Scientist: The target is thiamine diphosphokinase from Eubacteriales: MNIVVLANGSWDPEWGKKVLETADYLICADGGANHALNSGYTPQQLIGDLDSVSSETLALCRKAGCFIEQFPREKDETDLELALLRAKEKALAEGERDIWLYGAAGKRIDHFMGNLALMLGYARQGIRIRLVDPEHEMWVLQGQEEFSTFKGQELSLLALSERAVVSTRGLYYPLERGVLRQDVPRGVSNVCLGESVGIEVHEGWVLVVALAGRV

The starting minibinder is: SSSFFSSELFSREELEAFDRAEERFMRVRREMEREGRDASQLTPREMAITAPYAAIFLEMFERAADN

Here is the predicted structure of the unmutated complex.
């Protein structure tokens, strides 16, 4: 089951039509519901203060039987945080570990920091948030992973702990118990050799950044 | 600056690491503002420079909240 959270960040409706096609359970944070409707989908859940949700979108969500949770603007959690909590509840109920996050790319770099903190916090609980936009897919590695790639795809490994130790398979610059340091930002980019990459994290936390459709 | 976290809960080394990460993050933020770029235009190198701030902040914030 593909569990998807759609936030109110940057959104391309045509790209969205493709990526939401496989969403089995869609949760929208606030104005993310407008994005869903613009791509031709209605969510199963809509969460937030709803002040950026159009009246047309809200009416269509109600007609479709969407579960709507409205919270006051003066709350401790963001709409995204609340949507991710509901996605975690659904994931645990279905025996899933993955949550796909779209529309979370904001214009401000502060939002990037917030997204990484959420992704790392959930990874520590065994839940993988895959943050996706048209240019990137990002997630925190957990243990030993193998995933699909394409030849020439740019892939970066970033330490999220002071020190991380990784071994890789399928990268142009191979690592065998290689050390990644949080305070050394140079040399993080790598290139996929084929259709799959394997990575084992022996120590620490690592962010993967995979660039879409490019060499 | 380091004033966000108490020296009673965190070592000098931890506070200095936080301050360095914050300075790097703020430098990238200022460059992006000056150039009119938004976060969707972050390069992988800029992500590597700024990501540690989020990780260190989360770790320290969780420790502070537990006390």
């Amino acid at each position: 089951m593909n569990i998807v959270v759609l936030a109110n960040g940057s959104w391309d409706p045509e790209w969205g039509k493709k990526v939401l096609e496989t969403a089995d359970y869609l949760i929208c944070a606030d104005g993310g519901a407008n994005h869903a409707l613009n791509s031709g989908y209605t969510p199963q859940q809509l969460i937030g203060d709803l002040d950026s949700v159009s009246s047309e979108t809200l009416a269509l969500c109600r007609k479709a039987g969407c579960f709507i949770e409205q919270f006051p603007r003066e709350k401790d959690e963001t709409d995204l945080e609340l949507a991710l909590l509901r996605a975690k509840e659904k994931a645990l109920a279905e025996g899933e570990r993955d949550i796909w996050l779209y529309g979370a790319a904001g214009k401000r770099i502060d939002h990037f920091m917030g997204n990484l903190a959420l992704m790392l916090g959930y990874a520590r609980q065994g839940i993988r948030i895959r943050l996706v936009d048209p240019e990137h897919e990002m997630w925190v590695l957990q243990g030993q992973e193998e995933f699909s790639t394409f030849k020439g795809q740019e892939l970066s490994l970033l330490a999220l702990s002071e020190r991380a130790v990784v071994s890789t398979r399928g990268l142009y610059y191979p690592l065998e118990r290689g050390v990644l340091r949080q305070d050394v930002p140079r040399g993080v980019s790598n290139v996929c050799l084929g259709e799959s990459v394997g990575i084992e994290v022996h120590e620490g936390w690592v962010l993967v950044v995979a660039l879409a459709g490019r060499v | 600056s380091s004033s966000f976290f108490s020296s009673e809960l965190f070592s000098r080394e931890e506070l200095e690491a936080f301050d360095r990460a914050e300075e790097r993050f703020m430098r990238v933020r200022r460059e992006m503002e000056r150039e009119g770029r938004d976060a969707s235009q972050l390069t992988p190198r800029e992500m590597a420079i700024t990501a540690p701030y989020a990780a260190i902040f989360l770790e320290m914030f969780e420790r502070a909240a537990d006390n």

Colleague: All structures and binding effects here come from predicted complexes and their computed interfaces, with nothing measured.

Scientist: With the start as our reference, what does p.Leu58Ser do in the binder's second helix?

Colleague: It ranks lower. Leu58 rests against target Ala117 and Leu120, while the serine variant has no reliable placement. A small polar side chain probably cannot cover that hydrophobic patch.

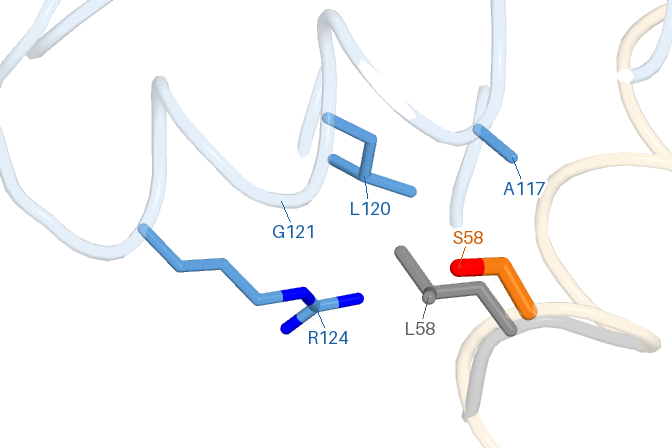
The p.Leu58Ser site, with the old side chain gray, the new one orange, and target residues including Ala117 and Leu120 blue. In every panel, a dashed line is a polar contact in that particular model; only those that persist from model to model count as bonds in the text.

Scientist: And p.Met47Phe, in the same helix?

Colleague: Predicted affinity falls. Met47 fits against target Phe112, His136 and Val209. With phenylalanine the binding mode is uncertain, perhaps because a rigid ring is too bulky there.

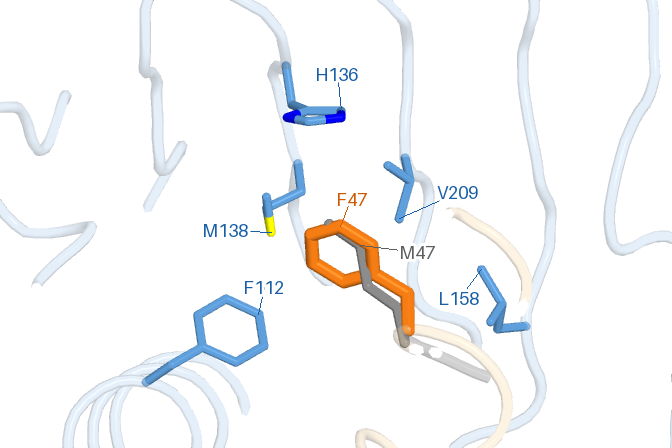
Substitution p.Met47Phe beside target Phe112, His136 and Val209.

Scientist: What about p.Ile56Ala?

Colleague: The calculation disfavors it. Ile56, on the second helix, lies against target Gln182. Alanine may be too short to reach, though this variant's contacts cannot be trusted.

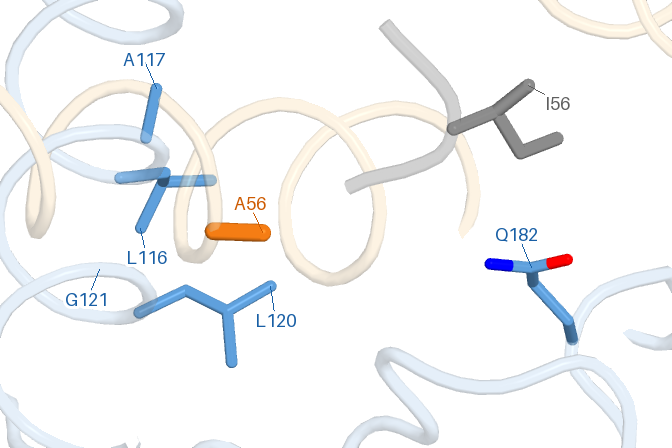
Variant p.Ile56Ala overlaid on the reference pose, with target Leu120 and Gln182.

Scientist: How does p.Arg24Leu fare in the first helix?

Colleague: It is expected to hurt. Arg24 only grazes target Asp183, and the variant has no convincing placement. Losing a loose charge attraction could matter, but so faint a contact explains little.

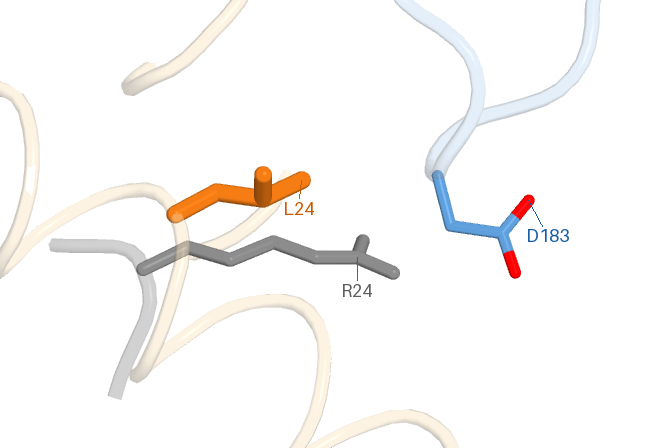
Substitution p.Arg24Leu near target Asp183.

Scientist: And p.Thr50Leu, in the second helix?

Colleague: The ranking is essentially unchanged, so threonine stays. Leucine keeps the contact with target Ile109 and adds Phe112, while binder Ser40 gains a backbone hydrogen bond to target Gly106. Losses may offset this: binder Arg29 gives up its salt bridge to target Asp110, and binder Leu42 leaves Ile109.

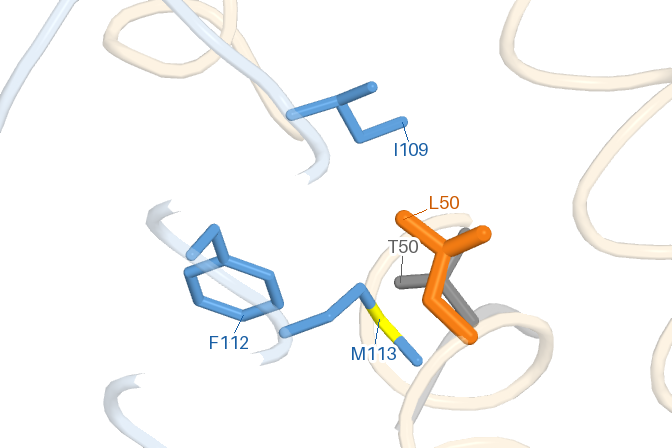
Substitution p.Thr50Leu with target Ile109, Phe112 and Met113.

Scientist: Next door, what does p.Ile49Thr do?

Colleague: It ranks lower. Ile49 leans on target Pro185, whose nonpolar ring presumably suits it better than polar threonine. The variant's own contacts are uncertain.

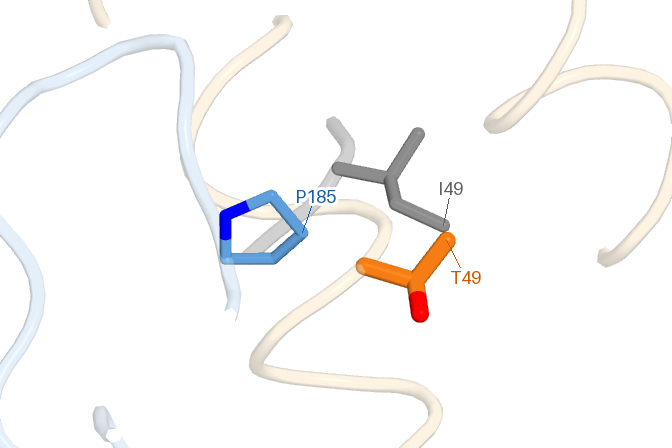
Substitution p.Ile49Thr beside target Pro185.

Scientist: What about p.Ser40Gln, in the loop between the helices?

Colleague: Predicted affinity drops. Ser40 just brushes target Gly106 and His136, and glutamine yields no dependable complex. Those light contacts offer no clear cause.

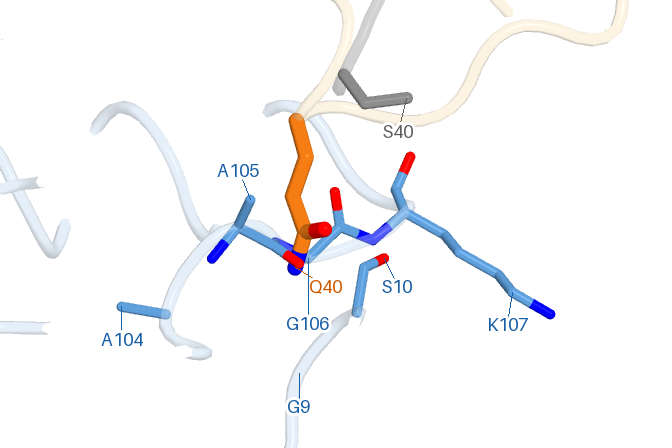
Variant p.Ser40Gln overlaid on the reference pose, with target Ala105, Gly106 and Lys107.

Scientist: And its neighbor, p.Ala39Met?

Colleague: That is disfavored. Ala39 makes a backbone hydrogen bond with target Lys107. The variant's position is unresolved, but a long side chain might keep the two backbones apart.

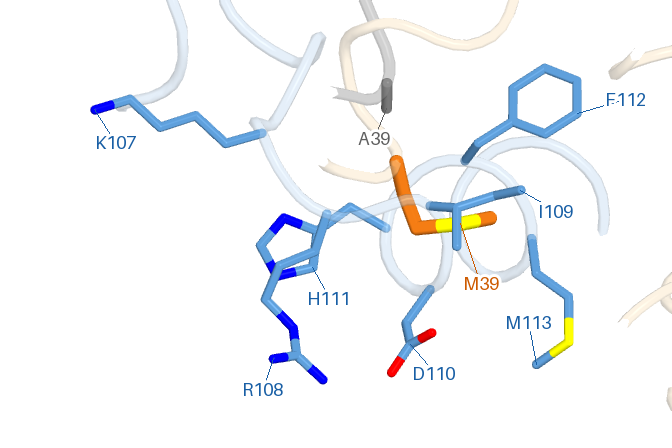
Variant p.Ala39Met overlaid on the reference pose, with target Lys107, Ile109 and Phe112.

Scientist: How about p.Asp38Gly in that loop?

Colleague: It is expected to weaken binding. Asp38 lies against target Lys107, whereas the glycine variant finds no clear docking position. Removing the side chain may cost packing and loosen the loop.

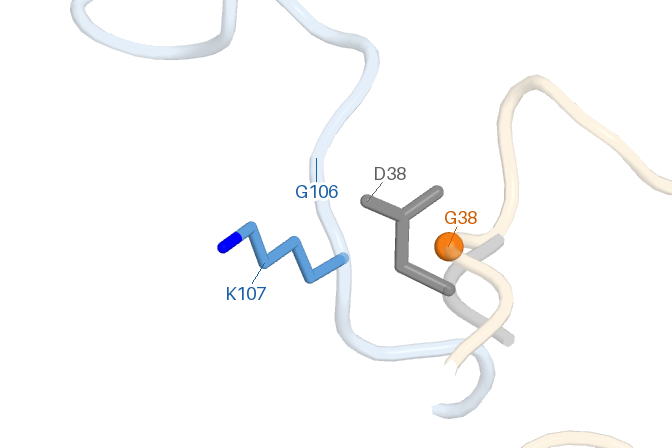
Substitution p.Asp38Gly beside target Gly106 and Lys107.

Scientist: What happens with p.Ser40Tyr?

Colleague: It ranks below the start, which is still the reference. Serine's light touch on target Gly106 and His136 again gives way to an uncertain complex. Glutamine and tyrosine are both larger, suggesting that this loop position has little room.

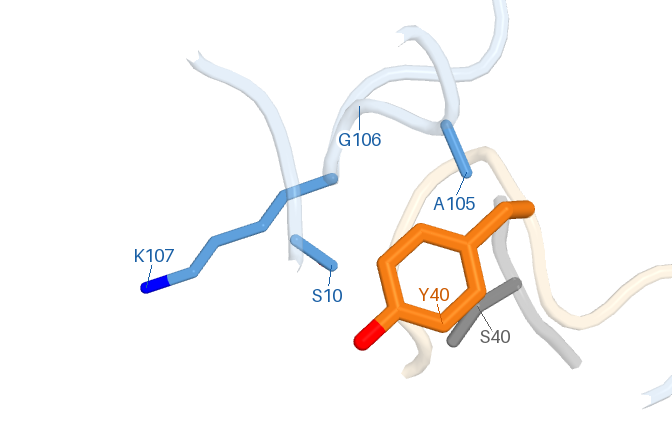
Variant p.Ser40Tyr overlaid on the reference pose, with target Ser10, Ala105 and Gly106.

Scientist: And p.Met47Leu, in the second helix?

Colleague: Predicted affinity rises, and this becomes the reference. Leucine keeps target Phe112 and Val209 but drops His136, while binder Ala39 gains contact with Phe112. Shorter than methionine and smaller than phenylalanine, leucine may fill this hydrophobic site while letting the loop settle.

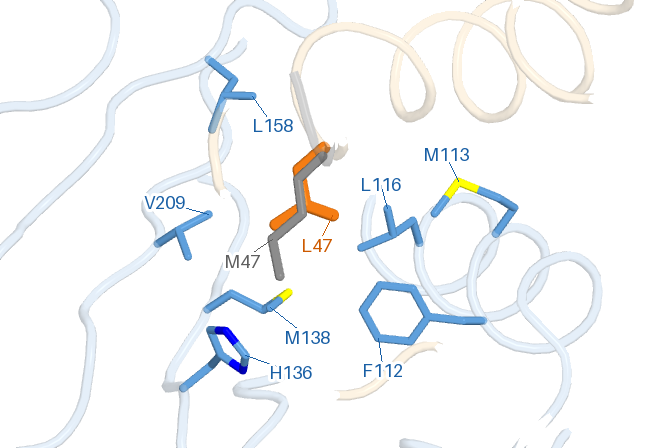
Substitution p.Met47Leu among target Phe112, His136 and Val209.

Scientist: On that background, what does the adjacent p.Ala48Glu do?

Colleague: It ranks far lower and is not kept. Ala48 nestles against target Pro185 and Val188, and the variant cannot be placed reliably. Glutamate probably forces both bulk and charge into a snug nonpolar spot.

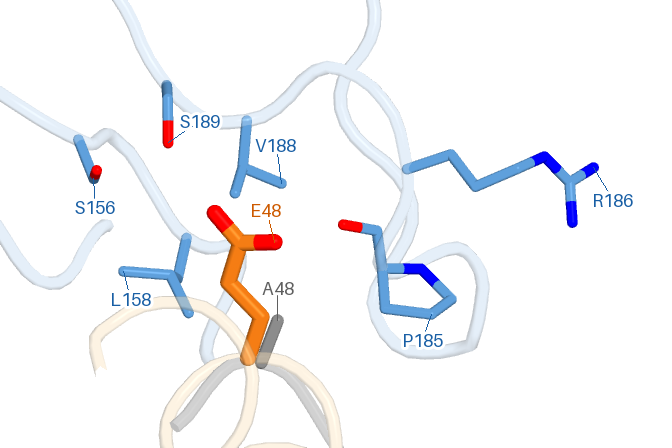
Variant p.Ala48Glu overlaid on the reference pose, with target Leu158, Pro185 and Val188.

Scientist: How does p.Met32Val fare in the first helix?

Colleague: The modelled interface improves greatly, making this the reference. Both side chains contact target Ile109, so the differences lie elsewhere. Binder Asp38 gains a hydrogen bond to target Ser10 and contact with Gly106, and binder Ala39 reaches target Ala105. Binder Phe25 and Leu42 lose contact with target Asp110 and Ile109, respectively. Compact valine may let the neighboring loop sit closer.

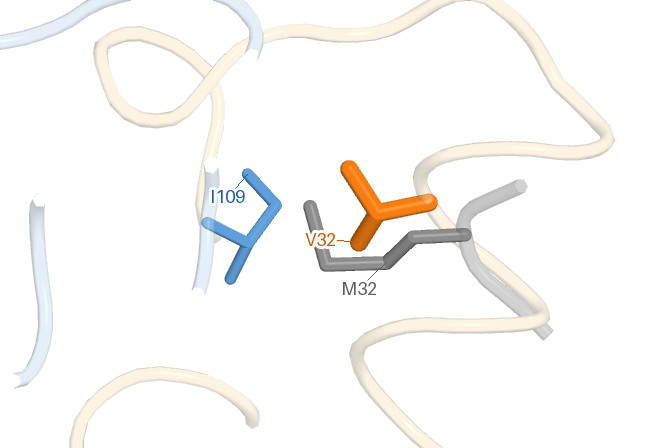
Substitution p.Met32Val beside target Ile109.

Scientist: What about p.Asp38Gln in the loop?

Colleague: The calculation favors it, and it joins the reference. Glutamine retains aspartate's hydrogen bond to target Ser10 and its contacts with Gly106 and Lys107. Elsewhere, binder Arg29 forms a salt bridge with target Asp110, binder Ser40 bonds backbone to backbone with target Ala105, and binder Thr50 meets target Phe112. Given the glycine result, a polar side chain seems useful here, with no need for negative charge.

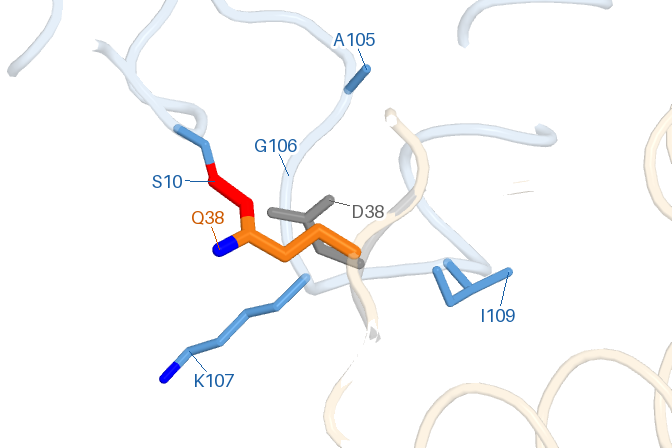
Substitution p.Asp38Gln with target Ser10, Gly106 and Lys107.

Scientist: And p.Ala17Arg, in the first helix?

Colleague: Predicted affinity falls, so alanine stays. Ala17 has no consistent partner, and arginine only skims target Glu162 and Gln182. That apparently cannot repay the loss of binder Arg29's salt bridge and binder Thr50's contact with target Phe112.

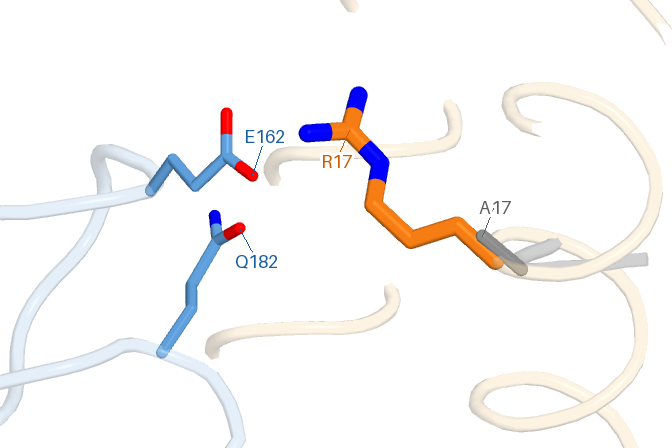
Substitution p.Ala17Arg near target Glu162 and Gln182.

Scientist: What does p.Ala55Val do in the second helix?

Colleague: The modelled interface deteriorates sharply, and the reference stands. Valine keeps alanine's contact with target Leu160 and adds Leu120. However, binder Ala54 loses target Leu116, binder Thr50 loses target Phe112, and binder Ser40 loses its bond to target Ala105. The branched side chain may wedge the helix away.

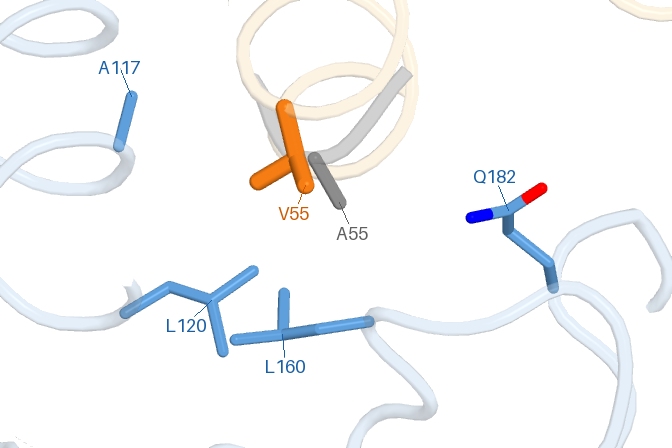
Substitution p.Ala55Val beside target Leu120 and Leu160.

Scientist: Which variant ranks highest overall?

Colleague: It is p.Met32Val/p.Asp38Gln/p.Met47Leu, which ranks far above the start and has a confidently predicted interface: SSSFFSSELFSREELEAFDRAEERFMRVRREVEREGRQASQLTPRELAITAPYAAIFLEMFERAADN

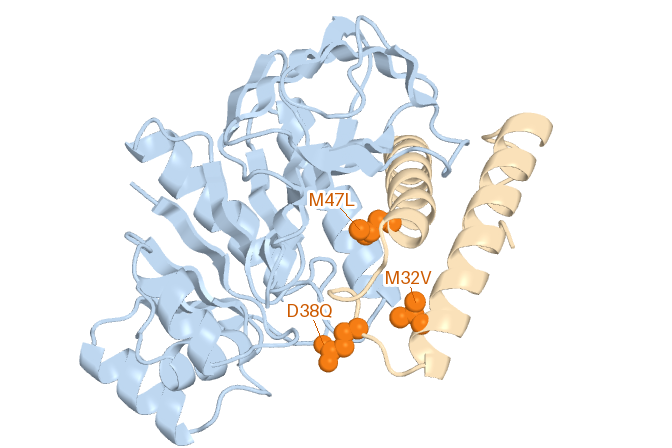
The whole complex, with the target pale blue, the binder pale orange and the p.Met32Val/p.Asp38Gln/p.Met47Leu side chains as orange spheres.

Scientist: So what does this target want from a binder?

Colleague: The predictions favor a closely fitted hydrophobic face. Binder Phe25 and Val32 cover target Ile109, binder Leu47 meets target Phe112 and Val209, binder Tyr53 and Ala54 meet target Met113, and binder Leu58 covers target Ala117 and Leu120. Branched aliphatic side chains outrank methionine at binder positions 32 and 47, and isoleucine is preferred to the smaller replacements at 49 and 56.

Polar contacts complete the modelled interface. Binder Gln38 hydrogen bonds to target Ser10, the backbones of the small binder residues Ala39 and Ser40 pair with target Gly106 and Ala105, and binder Arg29 and Glu62 form salt bridges with target Asp110 and Arg124.

On the binder, the calculations argue against bulk at 39, 40 and 55, phenylalanine at 47, glutamate at 48, serine at 58, glycine at 38, leucine at 24 and arginine at 17. They favor side chains that fit their own site while leaving the loop and both helices seated against the target.